How does a small helical protein grip a surface where oily side chains, charged groups and polar backbone sit side by side? That was the problem posed by this site on a bacterial DUF3293 domain-containing protein. Its helices and strands offered leucine, isoleucine, alanine and tryptophan, with arginine and glutamate close by. Covering the nonpolar parts can favor binding, but polar groups that lose their water need new partners.

The target sequence: MSHPHRHPPAPTPALIAAYRRARYRVAAPAGDVLLRIDAADPGVAALLARAQSPWAVFVTACQPFSHPISAEENAARQTELLAWAIARGLSWLEGEGGPPDADADADTTWPPEPSLLLFIDDPAIADTLMLNFEQNAVVMCDAHGFCTLRWHPYLPF

The starting design, a 72-residue minibinder: MRMSEEFAEDFIREAKKSLRRLLRFARASGDEEEARKQLERYIEKMARAFEKLGGNSDEFREAFRRFLEEEE

Backbone model:
């Protein structure tokens, strides 16, 4: 795709808060690992150590810039994301983003989103992902297991 | 749309590199049968991604069937 990248609309405070409170789950063979925003987690550190990778990025291709699209379009975008990662030889684990607890099941406007945890050698790959797949933010994890929200390069944060 | 032969070869080569790295995660459980099932699931997902780009998913699966046998 060689089109100019779209600019994300400015996220509302509610959307920013939703990203901070979201559940970011990685399906690892030894059990699920939850990414903790602005906190370290030994399970996350272990994943990066096993991958021999200095960073990981948790990303979805679903709902570009938080705009809902059809299930078929979301599935196609997620397949493209996986193909993009494979074509670059990146290691990956499956993940899921969603509401912060089981009571959020009553909020049917935010279904769980299939996601990937990608192991990367260059943090700029996270920015490329947000540009190419039109995502407001990703979760960036370092080798100590510390995770942060990294916002789209065109946003002023 | 049909995938070029060059792109198909490159994709399969990069997918093999990725799968070798995924072996470290699959074997972390200590359960060799579960590790094999997990790798088969990853291969299937890669095959579906290959197909969506215009590749032949049966060709992809065959390339990796031998990979699993060689890693035993």
């Amino acid at each position: 795709m060689s089109h100019p990248h779209r600019h994300p609309p400015a996220p509302t405070p509610a959307l920013i808060a939703a990203y901070r409170r979201a559940r970011y789950r990685v399906a690892a063979p030894a059990g699920d690992v939850l990414l903790r925003i602005d906190a370290a987690d030994p399970g996350v550190a272990a994943l990066l150590a096993r991958a021999q990778s200095p960073w990981a990025v948790f990303v979805t291709a679903c709902q570009p810039f938080s705009h809902p699209i059809s299930a078929e379009e979301n599935a196609a975008r997620q397949t493209e994301l996986l193909a993009w990662a494979i074509a670059r030889g990146l290691s990956w684990l499956e993940g899921e983003g969603g509401p912060p607890d089981a009571d959020a099941d009553a909020d049917t406007t935010w279904p769980p989103e299939p996601s990937l945890l990608l192991f990367i050698d260059d943090p700029a790959i996270a920015d490329t992902l947000m540009l190419n797949f039109e995502q407001n933010a990703v979760v960036m994890c370092d080798a100590h297991g510390f995770c942060t929200l990294r916002w789209h390069p065109y946003l002023p944060f | 749309m049909r995938m070029s032969e060059e792109f198909a070869e490159d994709f399969i080569r990069e997918a093999k590199k990725s799968l070798r790295r995924l072996l470290r995660f699959a074997r972390a459980s200590g359960d060799e049968e579960e590790a094999r099932k997990q790798l088969e699931r990853y291969i299937e997902k890669m095959a579906r991604a290959f197909e969506k780009l215009g590749g032949n998913s049966d060709e992809f699966r065959e390339a990796f069937r031998r990979f699993l046998e060689e890693e035993e």

Every structure and effect described here came from comparing computer predictions, and none was measured. Each mutant was made from the best design so far, the template, and judged against it. Mutations are always in the binder, which met the target with helices 1 and 2, and target residues are labelled as such.

The first mutant, L22→V, shortened a helix 1 leucine that rested against target W92. For this binder, the mutation was predicted to hinder binding severely. No reliable bound structure emerged. Valine is still hydrophobic, but it probably lacked the reach to meet the tryptophan, and its branching near the backbone suits a helix less well.

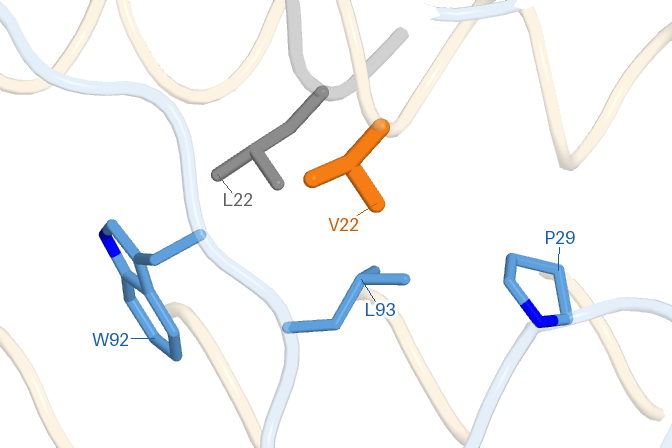
L22→V near target P29, W92 and L93, with the old side chain in gray, the new one in orange and target residues in blue. Here and below, any dashes link polar atoms that lie close in one sampled model; the text counts only contacts that most of the models share.

R21→Y and A28→K in helix 1 came together with A49→L in helix 2. The old residues touched target S91, R50 and A83, respectively. Following these mutations, the binder was expected to bind far more weakly. Its placement became uncertain. Lysine may have been repelled by the target arginine, or leucine may have crowded the target helix, but no single mutation could be blamed.

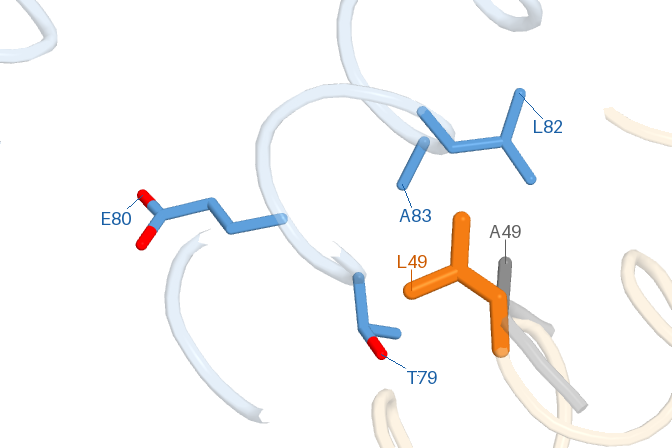
A49→L near target T79, E80, L82 and A83, with the mutant laid onto the template's pose.

L53→Y put an aromatic ring in place of a helix 2 leucine that lay against target A83. The change hurt predicted binding badly. The model found no convincing arrangement, perhaps because a long, rigid ring could not fit so close to the target helix.

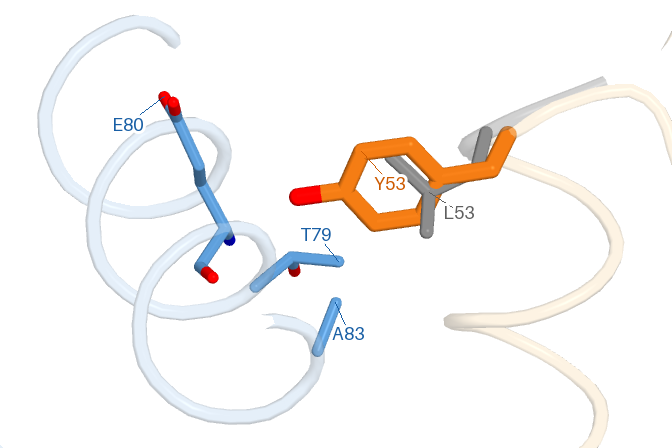
L53→Y beside target T79, E80 and A83, with the mutant laid onto the template's pose.

E14→Y replaced a helix 1 glutamate that leaned on target A87. Computed engagement with the target was reduced. The mutant had no dependable pose to inspect, though the ring may have been too bulky where the target helix gives way to a loop.

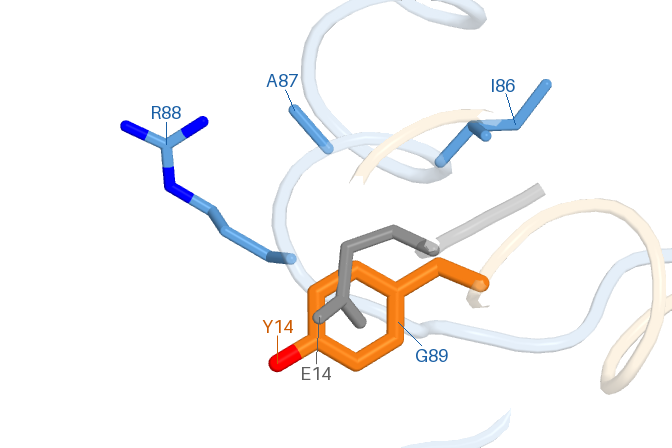
E14→Y alongside target I86, A87, R88 and G89.

F25→Y added a hydroxyl to a helix 1 phenylalanine nestled among target P29, L47, R50, A51, L93 and F119. Relative to the template, this made the modelled interaction much weaker. The complex was no longer predicted with confidence. In such a largely nonpolar pocket, the hydroxyl probably lacked room or a hydrogen-bonding partner.

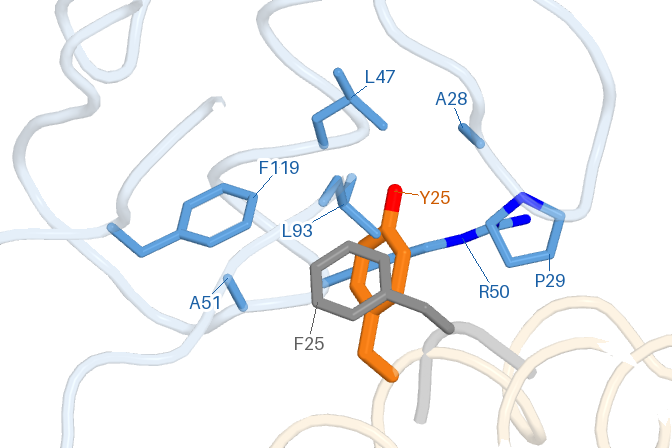
F25→Y among target P29, L47, R50, A51, L93 and F119.

Another mutant combined F11→G, R21→P and R48→N. In helix 1, F11 covered target A83 and I86 and R21 met target S91, while R48 in helix 2 only grazed target T79. Together, the mutations were predicted to hinder binding. No clear binding mode remained. Losing an aromatic contact and putting proline inside a helix were both plausible costs, but their effects could not be separated.

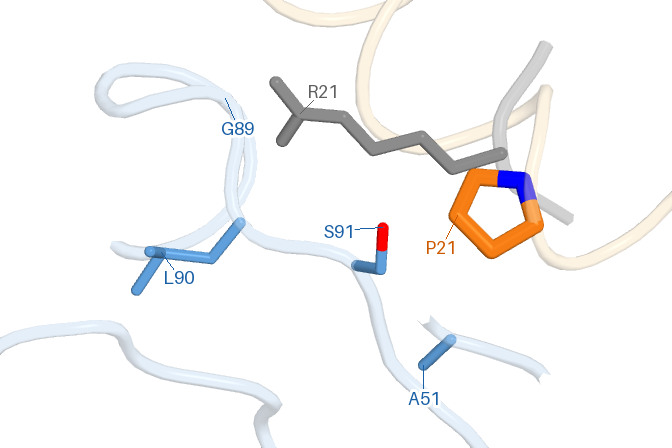
R21→P near target A51, G89, L90 and S91.

R24→T shortened a helix 1 arginine that lay along target R50 and hydrogen-bonded to its backbone. Afterward, the binder was expected to bind about as strongly as before. Threonine kept the contact without the hydrogen bond, while binder Y42 gained packing and a backbone hydrogen bond with target E94. The arginine's bond thus seemed dispensable, or was compensated for. The template kept R24.

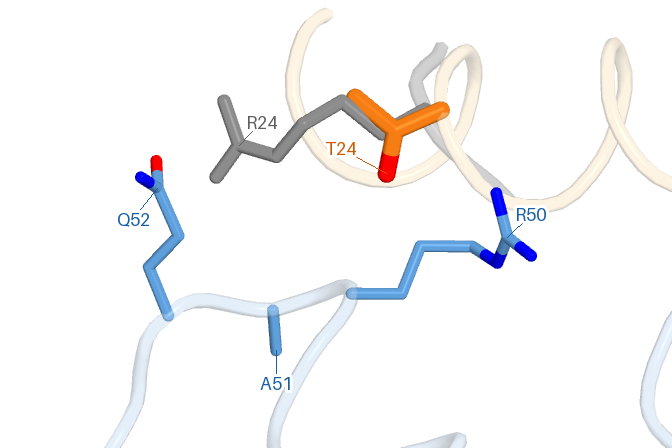
R24→T next to target R50, A51 and Q52.

S18→Y enlarged a helix 1 serine that hydrogen-bonded to the backbone of target L90. This change was computed to hurt binding greatly. The mutant could not be placed reliably. Serine's bond requires a close approach, and tyrosine, with its hydroxyl at the far end of a ring, would probably push the two proteins apart.

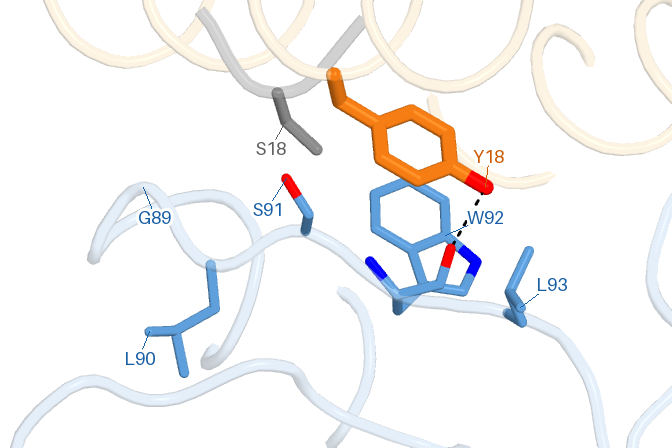
S18→Y facing target G89, L90, S91, W92 and L93.

M46→T altered a helix 2 methionine in contact with target I86 and W92. Predicted engagement fell far below that of the template. No trustworthy complex formed in the model. A long, flexible methionine can mold itself to hydrophobic neighbors, whereas the short, polar threonine likely left a gap.

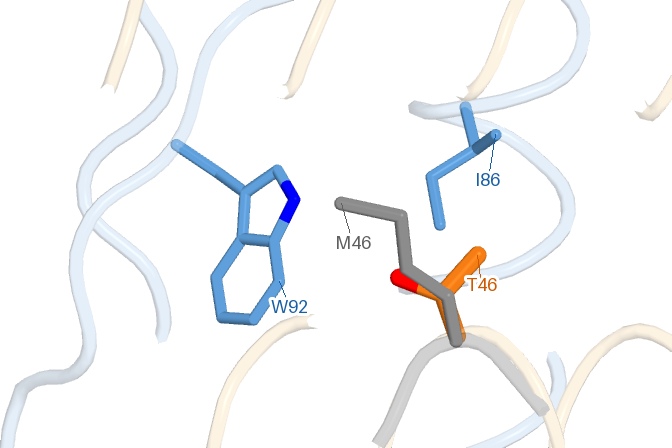
M46→T opposite target I86 and W92.

R24→F returned to the arginine that touched target R50 and bonded to its backbone. Compared with the template, it made the computed interaction far weaker. The pose was left in doubt. Since threonine had been tolerated without that hydrogen bond, the likelier trouble was the bulk and rigidity of the ring.

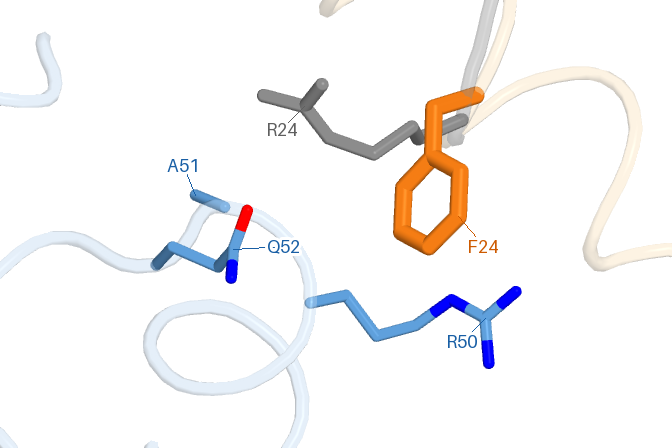
R24→F near target R50, A51 and Q52.

K52→N swapped out a helix 2 lysine that rested on target T79. For this binder, the swap was predicted to hinder binding. The model did not settle on a bound position. Asparagine may have been too short to preserve the contact, and it is also a poorer helix former.

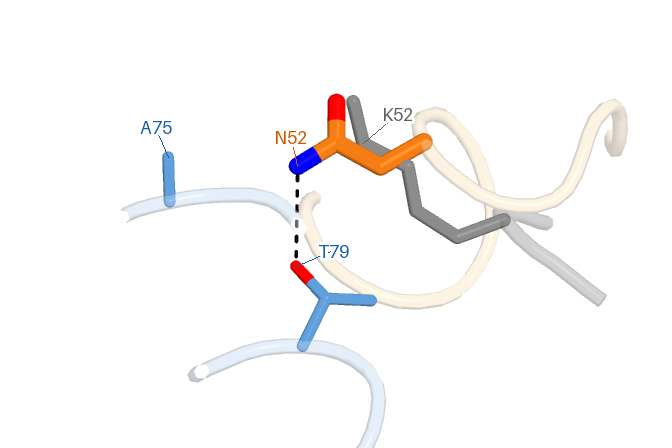
K52→N with target A75 and T79.

K45→F replaced a helix 2 lysine that lay against target W92 and E94 and formed a salt bridge with the latter. With this mutation, the binder was expected to bind much more weakly. There was no credible docked structure. Lysine could offer a carbon chain to the tryptophan and a charge to the glutamate, while phenylalanine presumably left that acid without its partner.

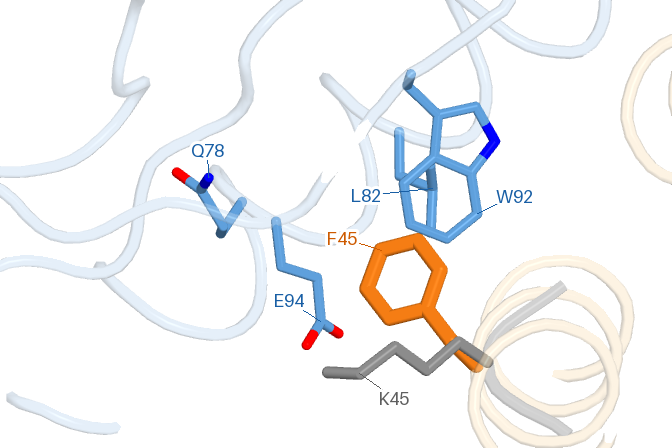
K45→F near target Q78, L82, W92 and E94, with the mutant laid onto the template's pose.

Y42→K exchanged a helix 2 tyrosine that sat against target W92. The change helped predicted binding. Lysine still touched the tryptophan, while binder E14 gained a hydrogen bond to the backbone of target G89 and binder L22 reached target S91. The slimmer side chain may have let the binder settle more closely, with a charge suited to nearby target E94. This mutant became the template.

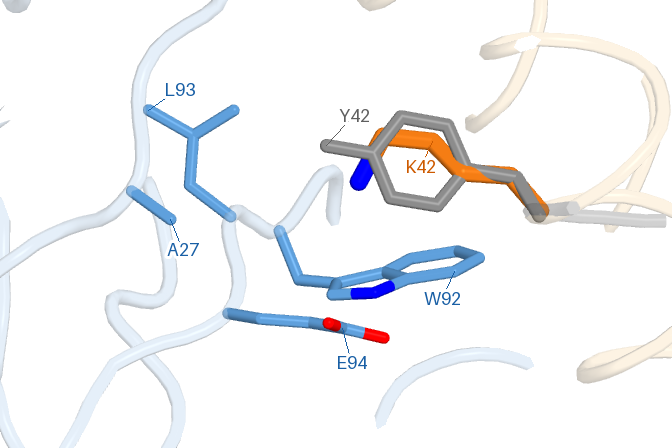
Y42→K beside target A27, W92, L93 and E94.

E14→G, R21→K and R41→Y were made together. E14 touched target A87 and G89 and bonded to the latter's backbone, R21 now only brushed target S91 and its surroundings, and R41 in helix 2 had no lasting contact. Modelled engagement improved over the template. Y41 packed against target E94 and hydrogen-bonded to it, K21 settled on target S91, and binder K42 gained a bond to the backbone of target W92. G14 made only glancing contact, binder F11 lost touch with target A87, and binder A49 with target A83. A better grip on the target strand may have outweighed these losses, though no mutation could be credited alone. All three were carried forward.

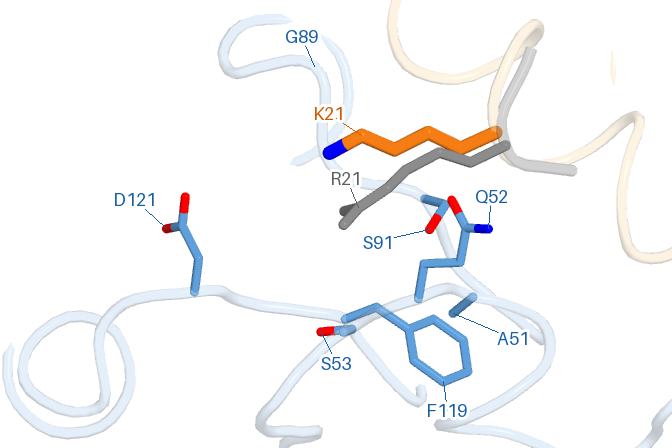
R21→K near target A51, Q52, G89, S91 and F119.

S29→Y enlarged a helix 1 serine that had no consistent contact with the target. Relative to the template, this made the predicted interaction stronger. The tyrosine lay against target P29, A30 and R50. Aromatic rings sit well on proline and arginine, and this one probably extended the hydrophobic patch around binder F25. The mutation joined the template.

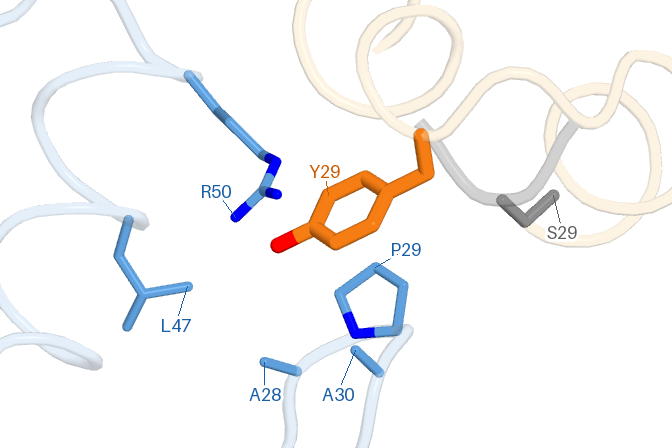
S29→Y among target A28, P29, A30, L47 and R50.

Y29→E then traded that ring, and its packing on target P29, A30 and R50, for an acid. The trade was computed to hinder binding. Glutamate formed a salt bridge with target R50, but the ring's contacts vanished. Binder S18 also lost its packing on target G89, and binder L22 on target S91 and W92. An exposed charge pair apparently could not replace the covered surface, so Y29 stayed.

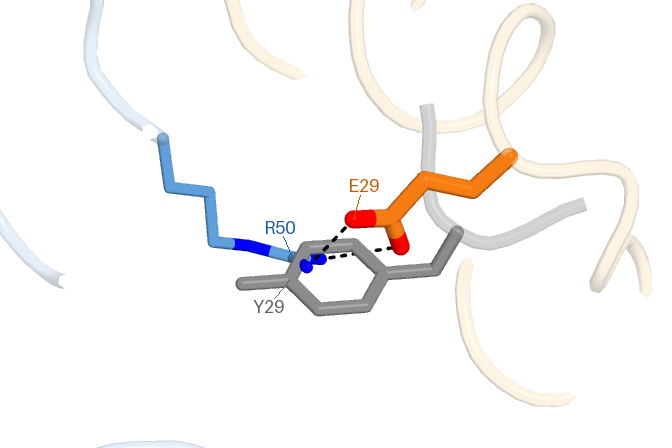
Y29→E next to target R50, with the template laid onto the mutant's pose.

L53→G removed a helix 2 side chain that by now only skimmed target T79, E80 and A83. Following this mutation, the binder was predicted to bind about as strongly as before. Glycine made no steady contact, and binder K45 gained one with target L82. The leucine seemed to contribute little in this template, consistent with the earlier tyrosine causing trouble through crowding. The mutation was not kept.

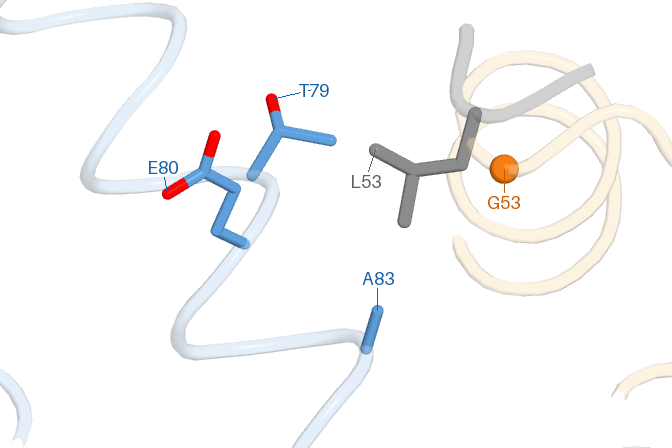
L53→G near target T79, E80 and A83.

The best design overall carried E14→G, R21→K, S29→Y, R41→Y and Y42→K. It had a confidently modelled interface and was predicted to bind far better than the starting design.

Its sequence: MRMSEEFAEDFIRGAKKSLRKLLRFARAYGDEEEARKQLEYKIEKMARAFEKLGGNSDEFREAFRRFLEEEE

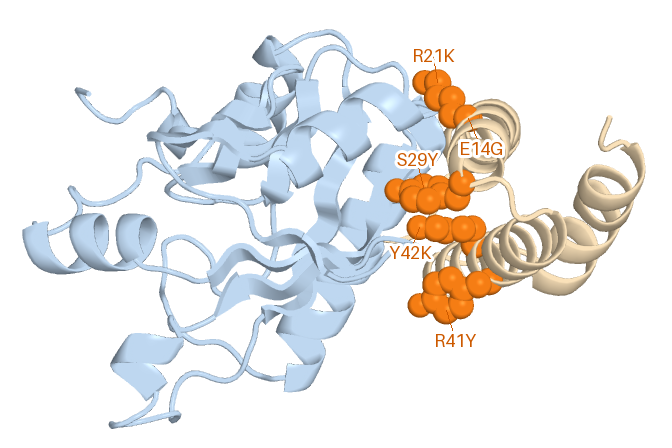
The whole final complex, with the target in pale blue, the binder in pale orange and side chains that differ from the start as orange spheres.

For this target, the predictions favored a closely fitted hydrophobic center. That meant phenylalanine at binder position 25 in the pocket lined by target L47, L93 and F119, leucine at 22 and methionine at 46 against target W92, and tyrosine at 29 over target P29 and R50. Binder F7 and F11 covered the target helix around I86 and A87, although neither was tested alone.

Around that center, they favored a small serine at binder position 18 for the backbone of target L90, and lysines at 42 for target W92, at 45 for target E94 and at 52 for target T79. G14, K21 and Y41 were supported only as a group. The predictions argued against aromatic rings at binder positions 14, 18, 24, 45 and 53, shorter branched residues at 22 and 46, a hydroxyl on the ring at 25, and giving up the packing at 29 for a salt bridge.